# Side-chain swaps in a minibinder against an Imm33 protein

The target, an immunity protein Imm33 domain-containing protein from Bacillota, or possibly one domain of it: MSEFNDFPNTMVITLKEILDGKKPVLYVSHDEEDGMWQFLDGSDELDTDNARIVTLEEILEIDGSLSSLWDLPIGWKAERVNKDTKWVRQENA

The starting design, a 92-residue minibinder: QNYPNVEITREELREALKRLKEELEKMGIEPEEFPPGPPDSVDELLADVLAYVVKGDPDIVKKFFEENGLNPEYVKKLLSPRMALILEIVLQ

Predicted structure:
Amino acid sequence: MSEFNDFPNTMVITLKEILDGKKPVLYVSHDEEDGMWQFLDGSDELDTDNARIVTLEEILEIDGSLSSLWDLPIGWKAERVNKDTKWVRQENA
Amino acid sequence: QNYPNVEITREELREALKRLKEELEKMGIEPEEFPPGPPDSVDELLADVLAYVVKGDPDIVKKFFEENGLNPEYVKKLLSPRMALILEIVLQ
Repeated sequence: MSEFNDFPNTMVITLKEILDGKKPVLYVSHDEEDGMWQFLDGSDELDTDNARIVTLEEILEIDGSLSSLWDLPIGWKAERVNKDTKWVRQENA
Repeated sequence: QNYPNVEITREELREALKRLKEELEKMGIEPEEFPPGPPDSVDELLADVLAYVVKGDPDIVKKFFEENGLNPEYVKKLLSPRMALILEIVLQ
């Protein structure tokens, strides 16, 4: 939490099922266009009905492993196969 | 829903959002942080408003929209895709 450059109360996008503990975070992006962070389950499309906005602090409390992504550069994404595997980082094309 | 089926202009939306932002500032609520939007835009003003309410009661935004005739369908047409999505999430 203190490692991210963004303030802990920065708004971020995630999913209802992640907040409810039903799905892990498997896809993270730090978007170039506006600096938004997205913490998603790795599915191909964002379903608006499932989308939620919380603070960075809140999503980090739900999944502390996300703290390792504090230095993910703007314009990059990180993906993992499941919550027990390492993140693979790459630039968004 | 209690929204009129009347389009609004970008300037009307800007003025309404300025009023709402000022009201929220006077309430002494500490806002959350939102990544910056395009300067001088309704996107920026809406982000400022939402920063006050994202962790609170979304009914504040819904009530303001109703009281000022701000139909979300028409409002979203004036916003960037990102801010339209965020507004939709908040108003759910």

The site on the target combines hydrophobic strand residues (M11, I13, M36, I53), acidic residues (D31, D34, E58) and loops around N9 and T48. The binder meets it with a loop spanning E32 to P35, with V54 and K55 at the end of helix 2, and with helix 5 from R82 onward. All structures and outcomes here are computed predictions, untested by experiment.

Each trial alters the running best, initially the starting design, and its swaps are dropped unless it comes out ahead.

## Trial 1: E32L and R82S

What follows when a loop glutamate becomes leucine and a helix 5 arginine becomes serine?

The design is a poorer predicted binder. L32 still touches target M11 but cannot keep the hydrogen bond to target N9. S82 hydrogen-bonds to target D31 and D34, where arginine forms salt bridges. Losing a positive charge beside these acids is a plausible cost, though the swaps are not separated.

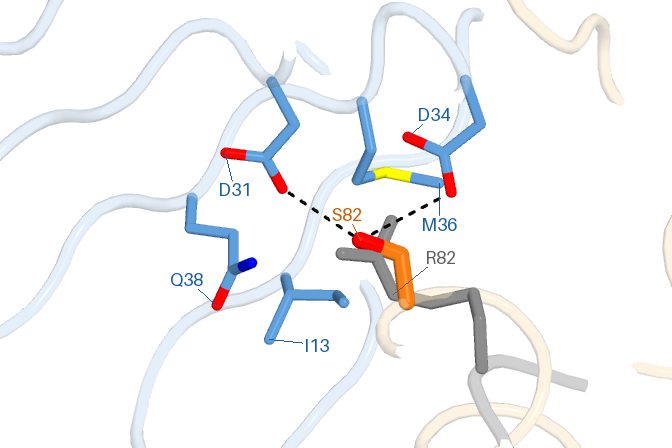
R82S, with the old side chain gray, the new one orange and target I13, D31, D34, M36 and Q38 blue. In every panel, a dashed line is a polar contact in that particular model; the text follows the consensus of the predictions, so the two can differ.

## Trial 2: E33D and F34G

How does the binder's loop fare with a shorter acid and no aromatic ring?

Computed binding goes down. E33 pairs its backbone with those of target N9 and M11, whereas D33 only grazes target F7, P8 and N9. G34 gives up phenylalanine's contacts with target M11 and M36, and its flexibility may also loosen the loop.

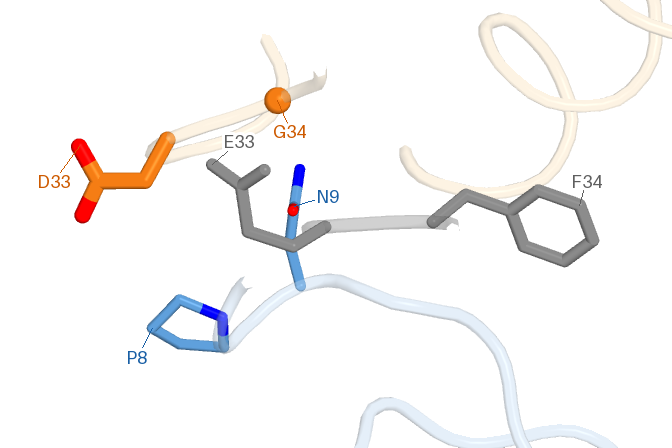
E33D and F34G near target P8 and N9, with the old binder overlaid on the new pose.

## Trial 3: E33G and A51M

What comes of glycine in the loop and methionine in helix 2?

The pair is expected to reduce affinity. Binder M51 reaches target N9 and M11, which alanine does not, but G33 leaves the interface and its backbone pairing disappears. Glycine can make those hydrogen bonds in principle, so the likely trouble is a backbone too mobile to hold them.

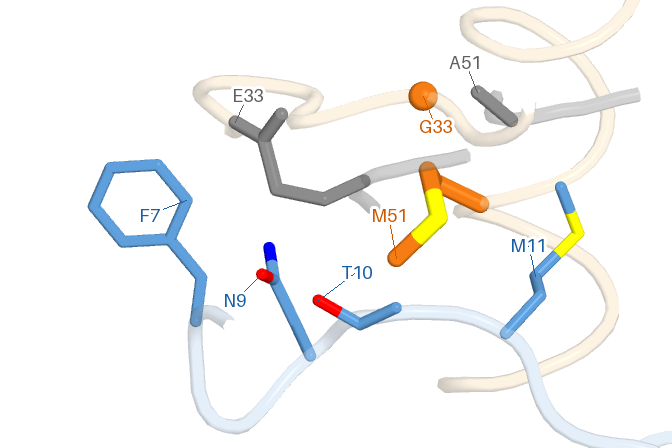
E33G and A51M beside target F7, N9, T10 and M11.

## Trial 4: F34L, P35S and A51L

What if two loop residues change while helix 2 gains a leucine?

Computed binding stays about level. The pose shifts: L34 meets target N9 instead of M11 and M36, and S35 loses proline's contacts with target T10, G35 and M36. Meanwhile binder L50 and L51 settle against target M11, so new hydrophobic contact may offset the losses.

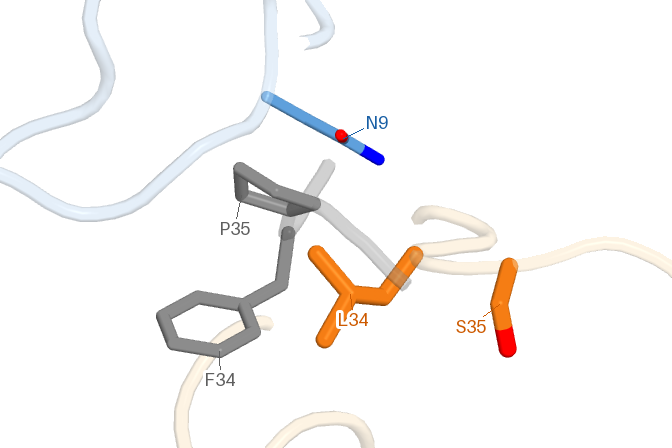
F34L and P35S near target N9, with the old binder overlaid on the new pose.

## Trial 5: A47Q, R82Y and Q92M

How do glutamine in helix 2, tyrosine in helix 5 and a terminal methionine perform?

They come out far behind in the prediction. The binder has no reliable placement, so new contacts cannot be read. Tyrosine lacks the charge for R82's salt bridges to target D31 and D34, and methionine lacks the amide of Q92, which hydrogen-bonds to target T48 and R52. Either loss could matter.

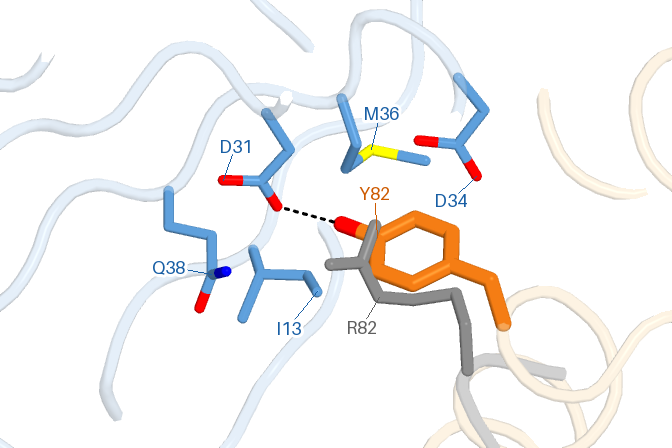
R82Y with target D31, D34 and M36.

## Trial 6: P38M and L85F

What do a loop methionine and an aromatic ring on helix 5 do?

They make a better predicted binder, which becomes the running best. Where L85 touches only target T48, F85 lies against target D47, T48 and A51, suggesting that a broad ring suits this loop. M38 makes no lasting contact, but the pose shifts and binder E33 loses its backbone pairing, so an indirect effect of removing proline is possible.

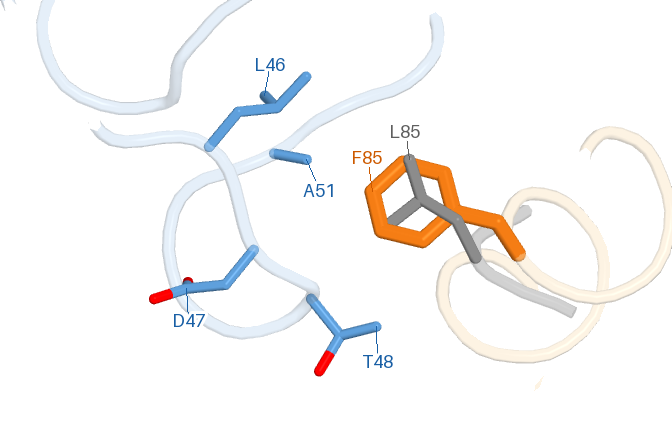
L85F beside target L46, D47, T48 and A51.

## Trial 7: R82F, E88S and V90L

What happens when helix 5 trades two charged residues for neutral ones and enlarges a valine?

Computed binding falls steeply, and the complex is too uncertain to interpret. Phenylalanine cannot replace R82's salt bridges to target D31 and D34, a likely cause. Shortening binder E88, which touches target T48, or enlarging binder V90 may contribute.

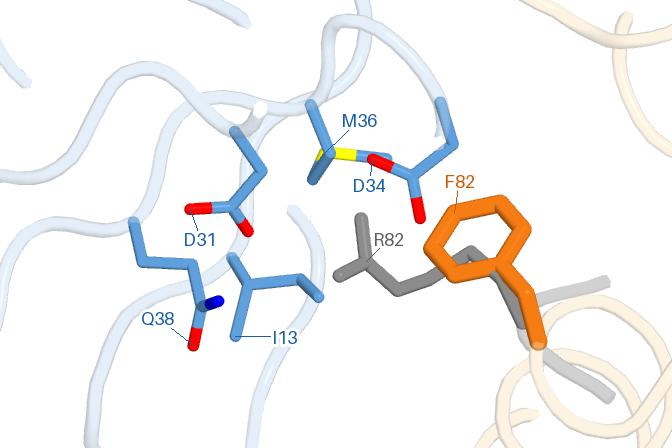
R82F with target I13, D31, D34 and M36.

## Trial 8: E33K, S41P and I86L

How does a charge reversal in the loop fare alongside proline in helix 2 and leucine in helix 5?

These swaps are expected to enhance affinity, and all are carried forward. In a shifted pose, K33 restores backbone pairing with target N9 and M11. L86 keeps contact with target I53 and exchanges target M11 for I13, while P41 stays off the interface. A better seated loop may explain the gain, since lysine forms no salt bridge with the target, but no swap is isolated.

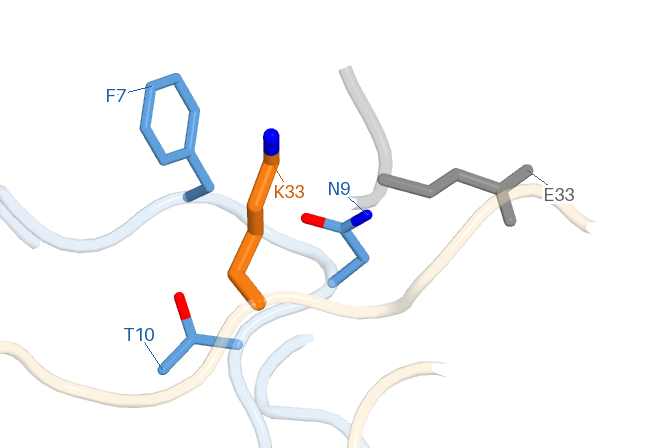
E33K beside target F7, N9 and T10, with the old binder overlaid on the new pose.

## Trial 9: P31L and K55F

What results from leucine and phenylalanine at two loop positions?

The design is a much poorer predicted binder. F55 touches target N9 and T55 but forfeits lysine's salt bridge to target E58. L31 loses proline's faint contact with target N9, and binder K33 no longer pairs with that residue's backbone. The new contacts apparently cannot repay the polar ones lost.

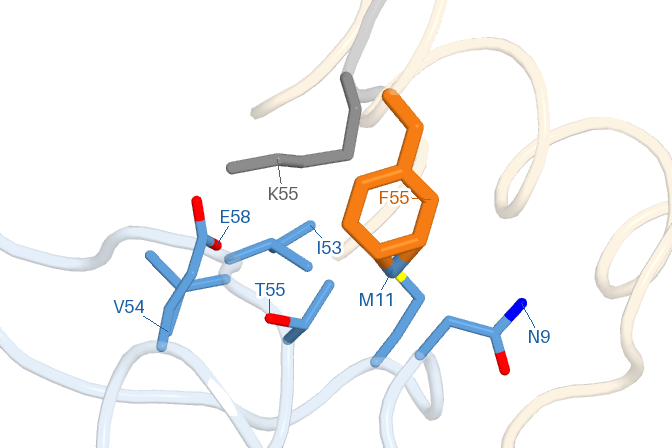
K55F among target N9, T55 and E58.

## Trial 10: E32L and Y74E

What does leucine at position 32 do when paired with a glutamate in helix 4?

Computed binding goes up, and both swaps join the running best. L32 keeps the contact with target M11 and adds target T55, while position 74 remains off the interface. A nonpolar side chain plausibly suits this patch, though Y74E could act indirectly. The contrast with trial 1 casts suspicion on R82S there, although the backgrounds differ.

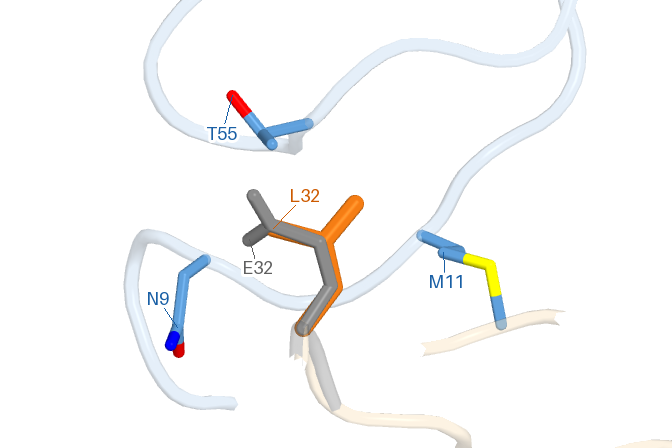
E32L beside target N9, M11 and T55.

## Trial 11: P31H, P35F and R82N

What if two loop prolines become aromatic and the helix 5 arginine becomes asparagine?

The variant lands far behind in the prediction. H31, like proline, only brushes target N9. F35 reaches target F7, W37 and L56 but leaves G35 and M36. N82 offers target D31 and D34 hydrogen bonds in place of salt bridges and loses target I13 and M36, suggesting that arginine's length matters along with its charge.

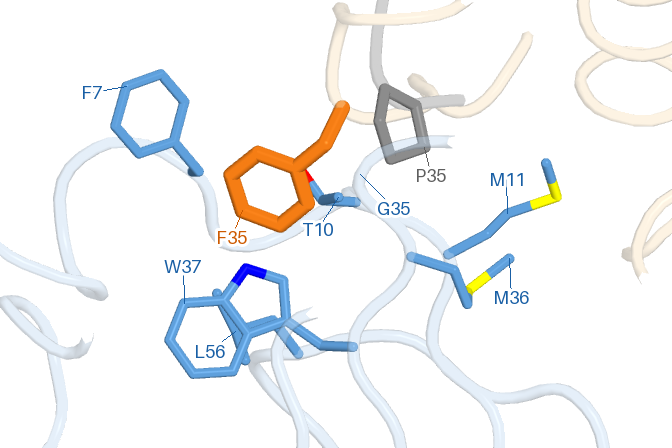
P35F among target F7, T10, W37 and L56.

## Trial 12: K33L, M38R and L50Q

How does the binder respond to moving a positive charge along its loop and making a helix 2 leucine polar?

Predicted affinity drops sharply. L33 preserves the backbone pairing but loses target T10, and R38 gains hydrogen bonds to the backbone of the target's own E32 and E33. Binder Q50 and V54 both lose touch with target M11. Poorer cover of that methionine may contribute, but the contacts hardly explain so large a fall.

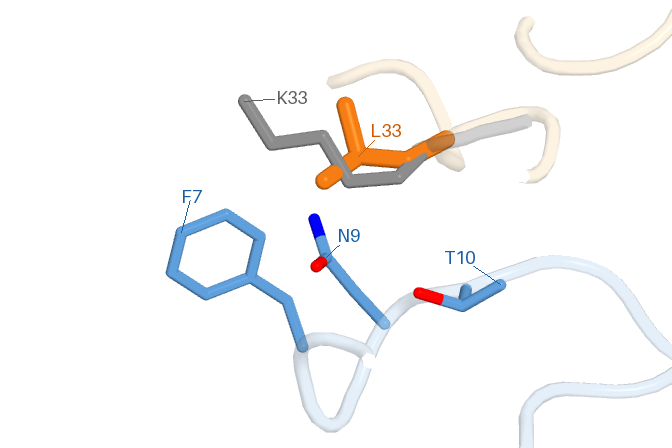
K33L beside target F7, N9 and T10.

## Trial 13: F34L and P35V

What is the effect of replacing two rings in the loop with branched side chains?

The result is a poorer predicted binder. L34 merely grazes target M11 and loses M36, while V35 keeps target G35 and M36 but loses T10. Binder V54 also parts from target M11. Unlike in trial 4, no new contacts appear that might compensate.

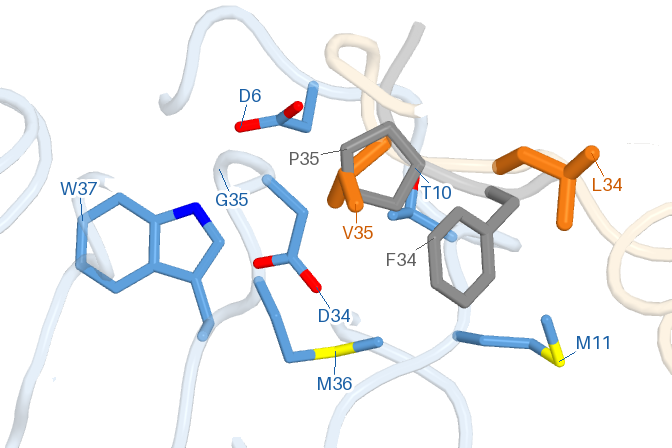
P35V and F34L with target T10, M11, G35 and M36.

## Trial 14: L50W and Q92H

What do tryptophan in helix 2 and a terminal histidine bring?

They are expected to reduce affinity greatly. W50 makes fuller contact with target M11 than leucine does, and H92 trades contact with target T48 for a hydrogen bond to target D49. These contacts do not explain the result, although the bulky indole might strain the binder's own packing.

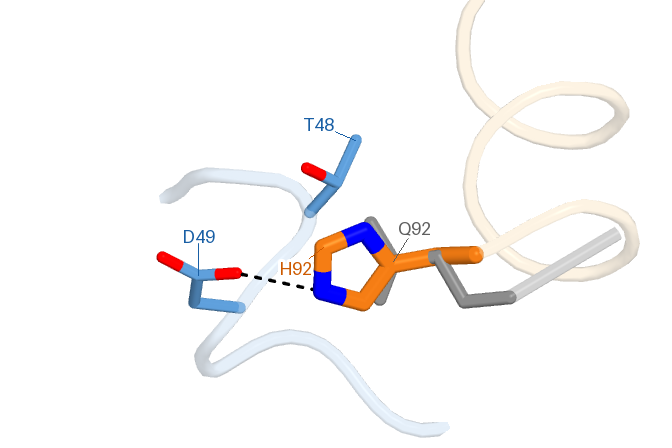
Q92H beside target T48 and D49.

## Trial 15: K55R and E88Q

What happens when a lysine and a glutamate give way to close relatives?

Computed binding goes down. R55 retains the salt bridge to target E58, and Q88 still rests against target T48. The contacts leave the decline unexplained, so keeping the same partners does not guarantee the same prediction.

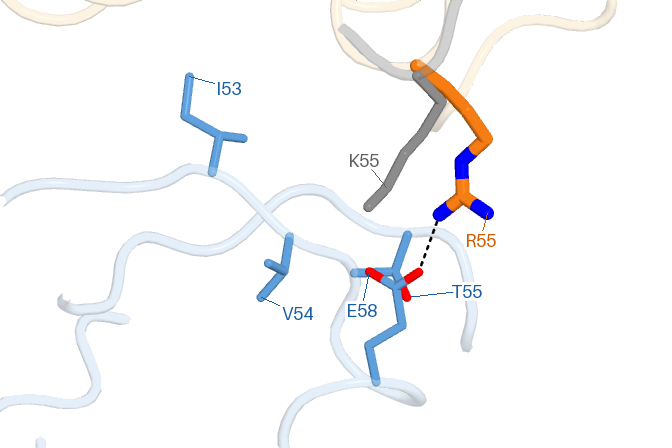
K55R near target T55 and E58.

## Trial 16: P35L, A51G and V90L

How do two new leucines and a glycine in helix 2 fare?

The design comes out far behind in the prediction. L35 gains target D6 but loses M36, and L90 loses valine's light touch on target I53. G51, like alanine, only skims target M11. Removing proline's rigidity and putting glycine in a helix may both loosen the binder.

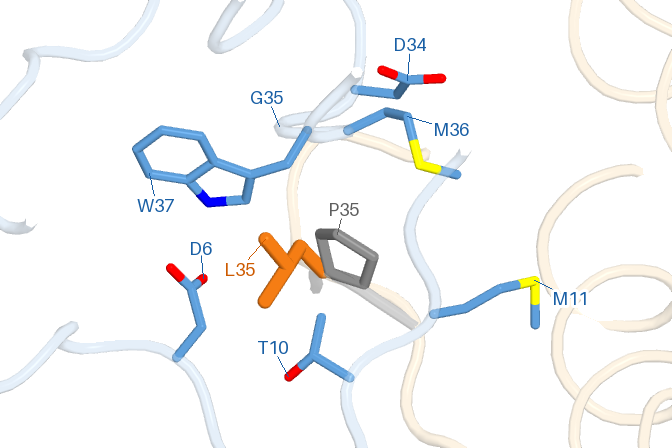
P35L among target D6, T10, G35 and M36.

## Trial 17: P35H, V54E and F85L

What follows from changing the loop, helix 2 and helix 5 together?

Computed binding plunges. H35 makes no lasting contact, and L85 keeps only target L46 of the patch that phenylalanine covers. E54 abandons target M11 and I53 and sits near target E58, where like charges probably repel; binder K55 also loses its salt bridge there. All three swaps could share the blame.

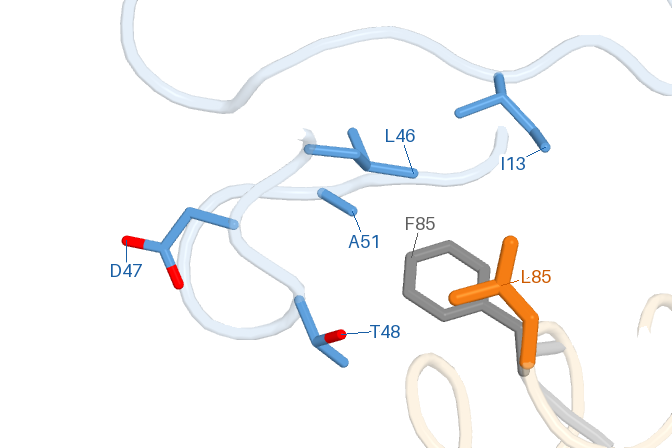
F85L beside target L46, D47, T48 and A51.

## Trial 18: L32V, A51L and R82A

What if two contacting side chains shrink while a helix 2 alanine grows?

The design is a far poorer predicted binder, with no dependable placement on the target. Alanine supplies neither R82's charge for target D31 and D34 nor its reach to target I13 and M36. That fits the other replacements of R82, though valine may also fall short of L32's contacts with target M11 and T55.

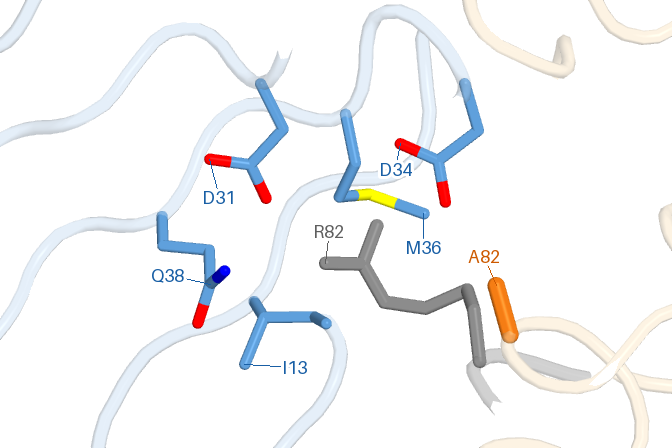
R82A with target I13, D31, D34 and M36.

## The design with E32L, E33K, P38M, S41P, Y74E, L85F and I86L

The overall best carries the swaps of trials 6, 8 and 10. It is a far better predicted binder than the starting design, and its interface is modelled with confidence.

Its sequence: QNYPNVEITREELREALKRLKEELEKMGIEPLKFPPGMPDPVDELLADVLAYVVKGDPDIVKKFFEENGLNPEEVKKLLSPRMAFLLEIVLQ

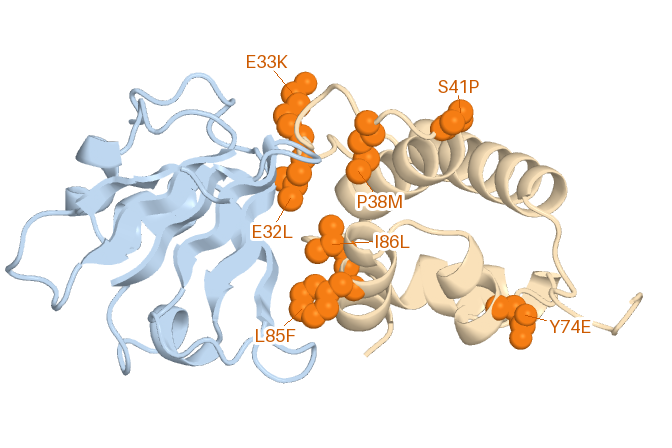
The whole final complex, with the target pale blue, the binder pale orange and side chains that differ from the start as orange spheres.

## What this target wants from a binder

The predictions favor a binder loop whose backbone at position 33 pairs with target N9 and M11, flanked by nonpolar side chains. Binder L32, F34 and P35 together cover target M11 and M36, and binder V54 spans target M11 and I53. On helix 5, the favored design sets an aromatic F85 against target L46 to T48 and A51, with aliphatic L86 and I89 over target I53.

The predictions also favor positive charge at two places: arginine at binder position 82 for target D31 and D34, and lysine at 55 for target E58. Every design that replaces either comes out behind, though always with other swaps present.

They argue against glycine at binder positions 33 and 34, an acid at 54, and replacing P35, which at best breaks even. Designs with glutamine or tryptophan at 50 also fare badly. Added contacts alone are a poor guide, since several variants gain them while computed binding goes down.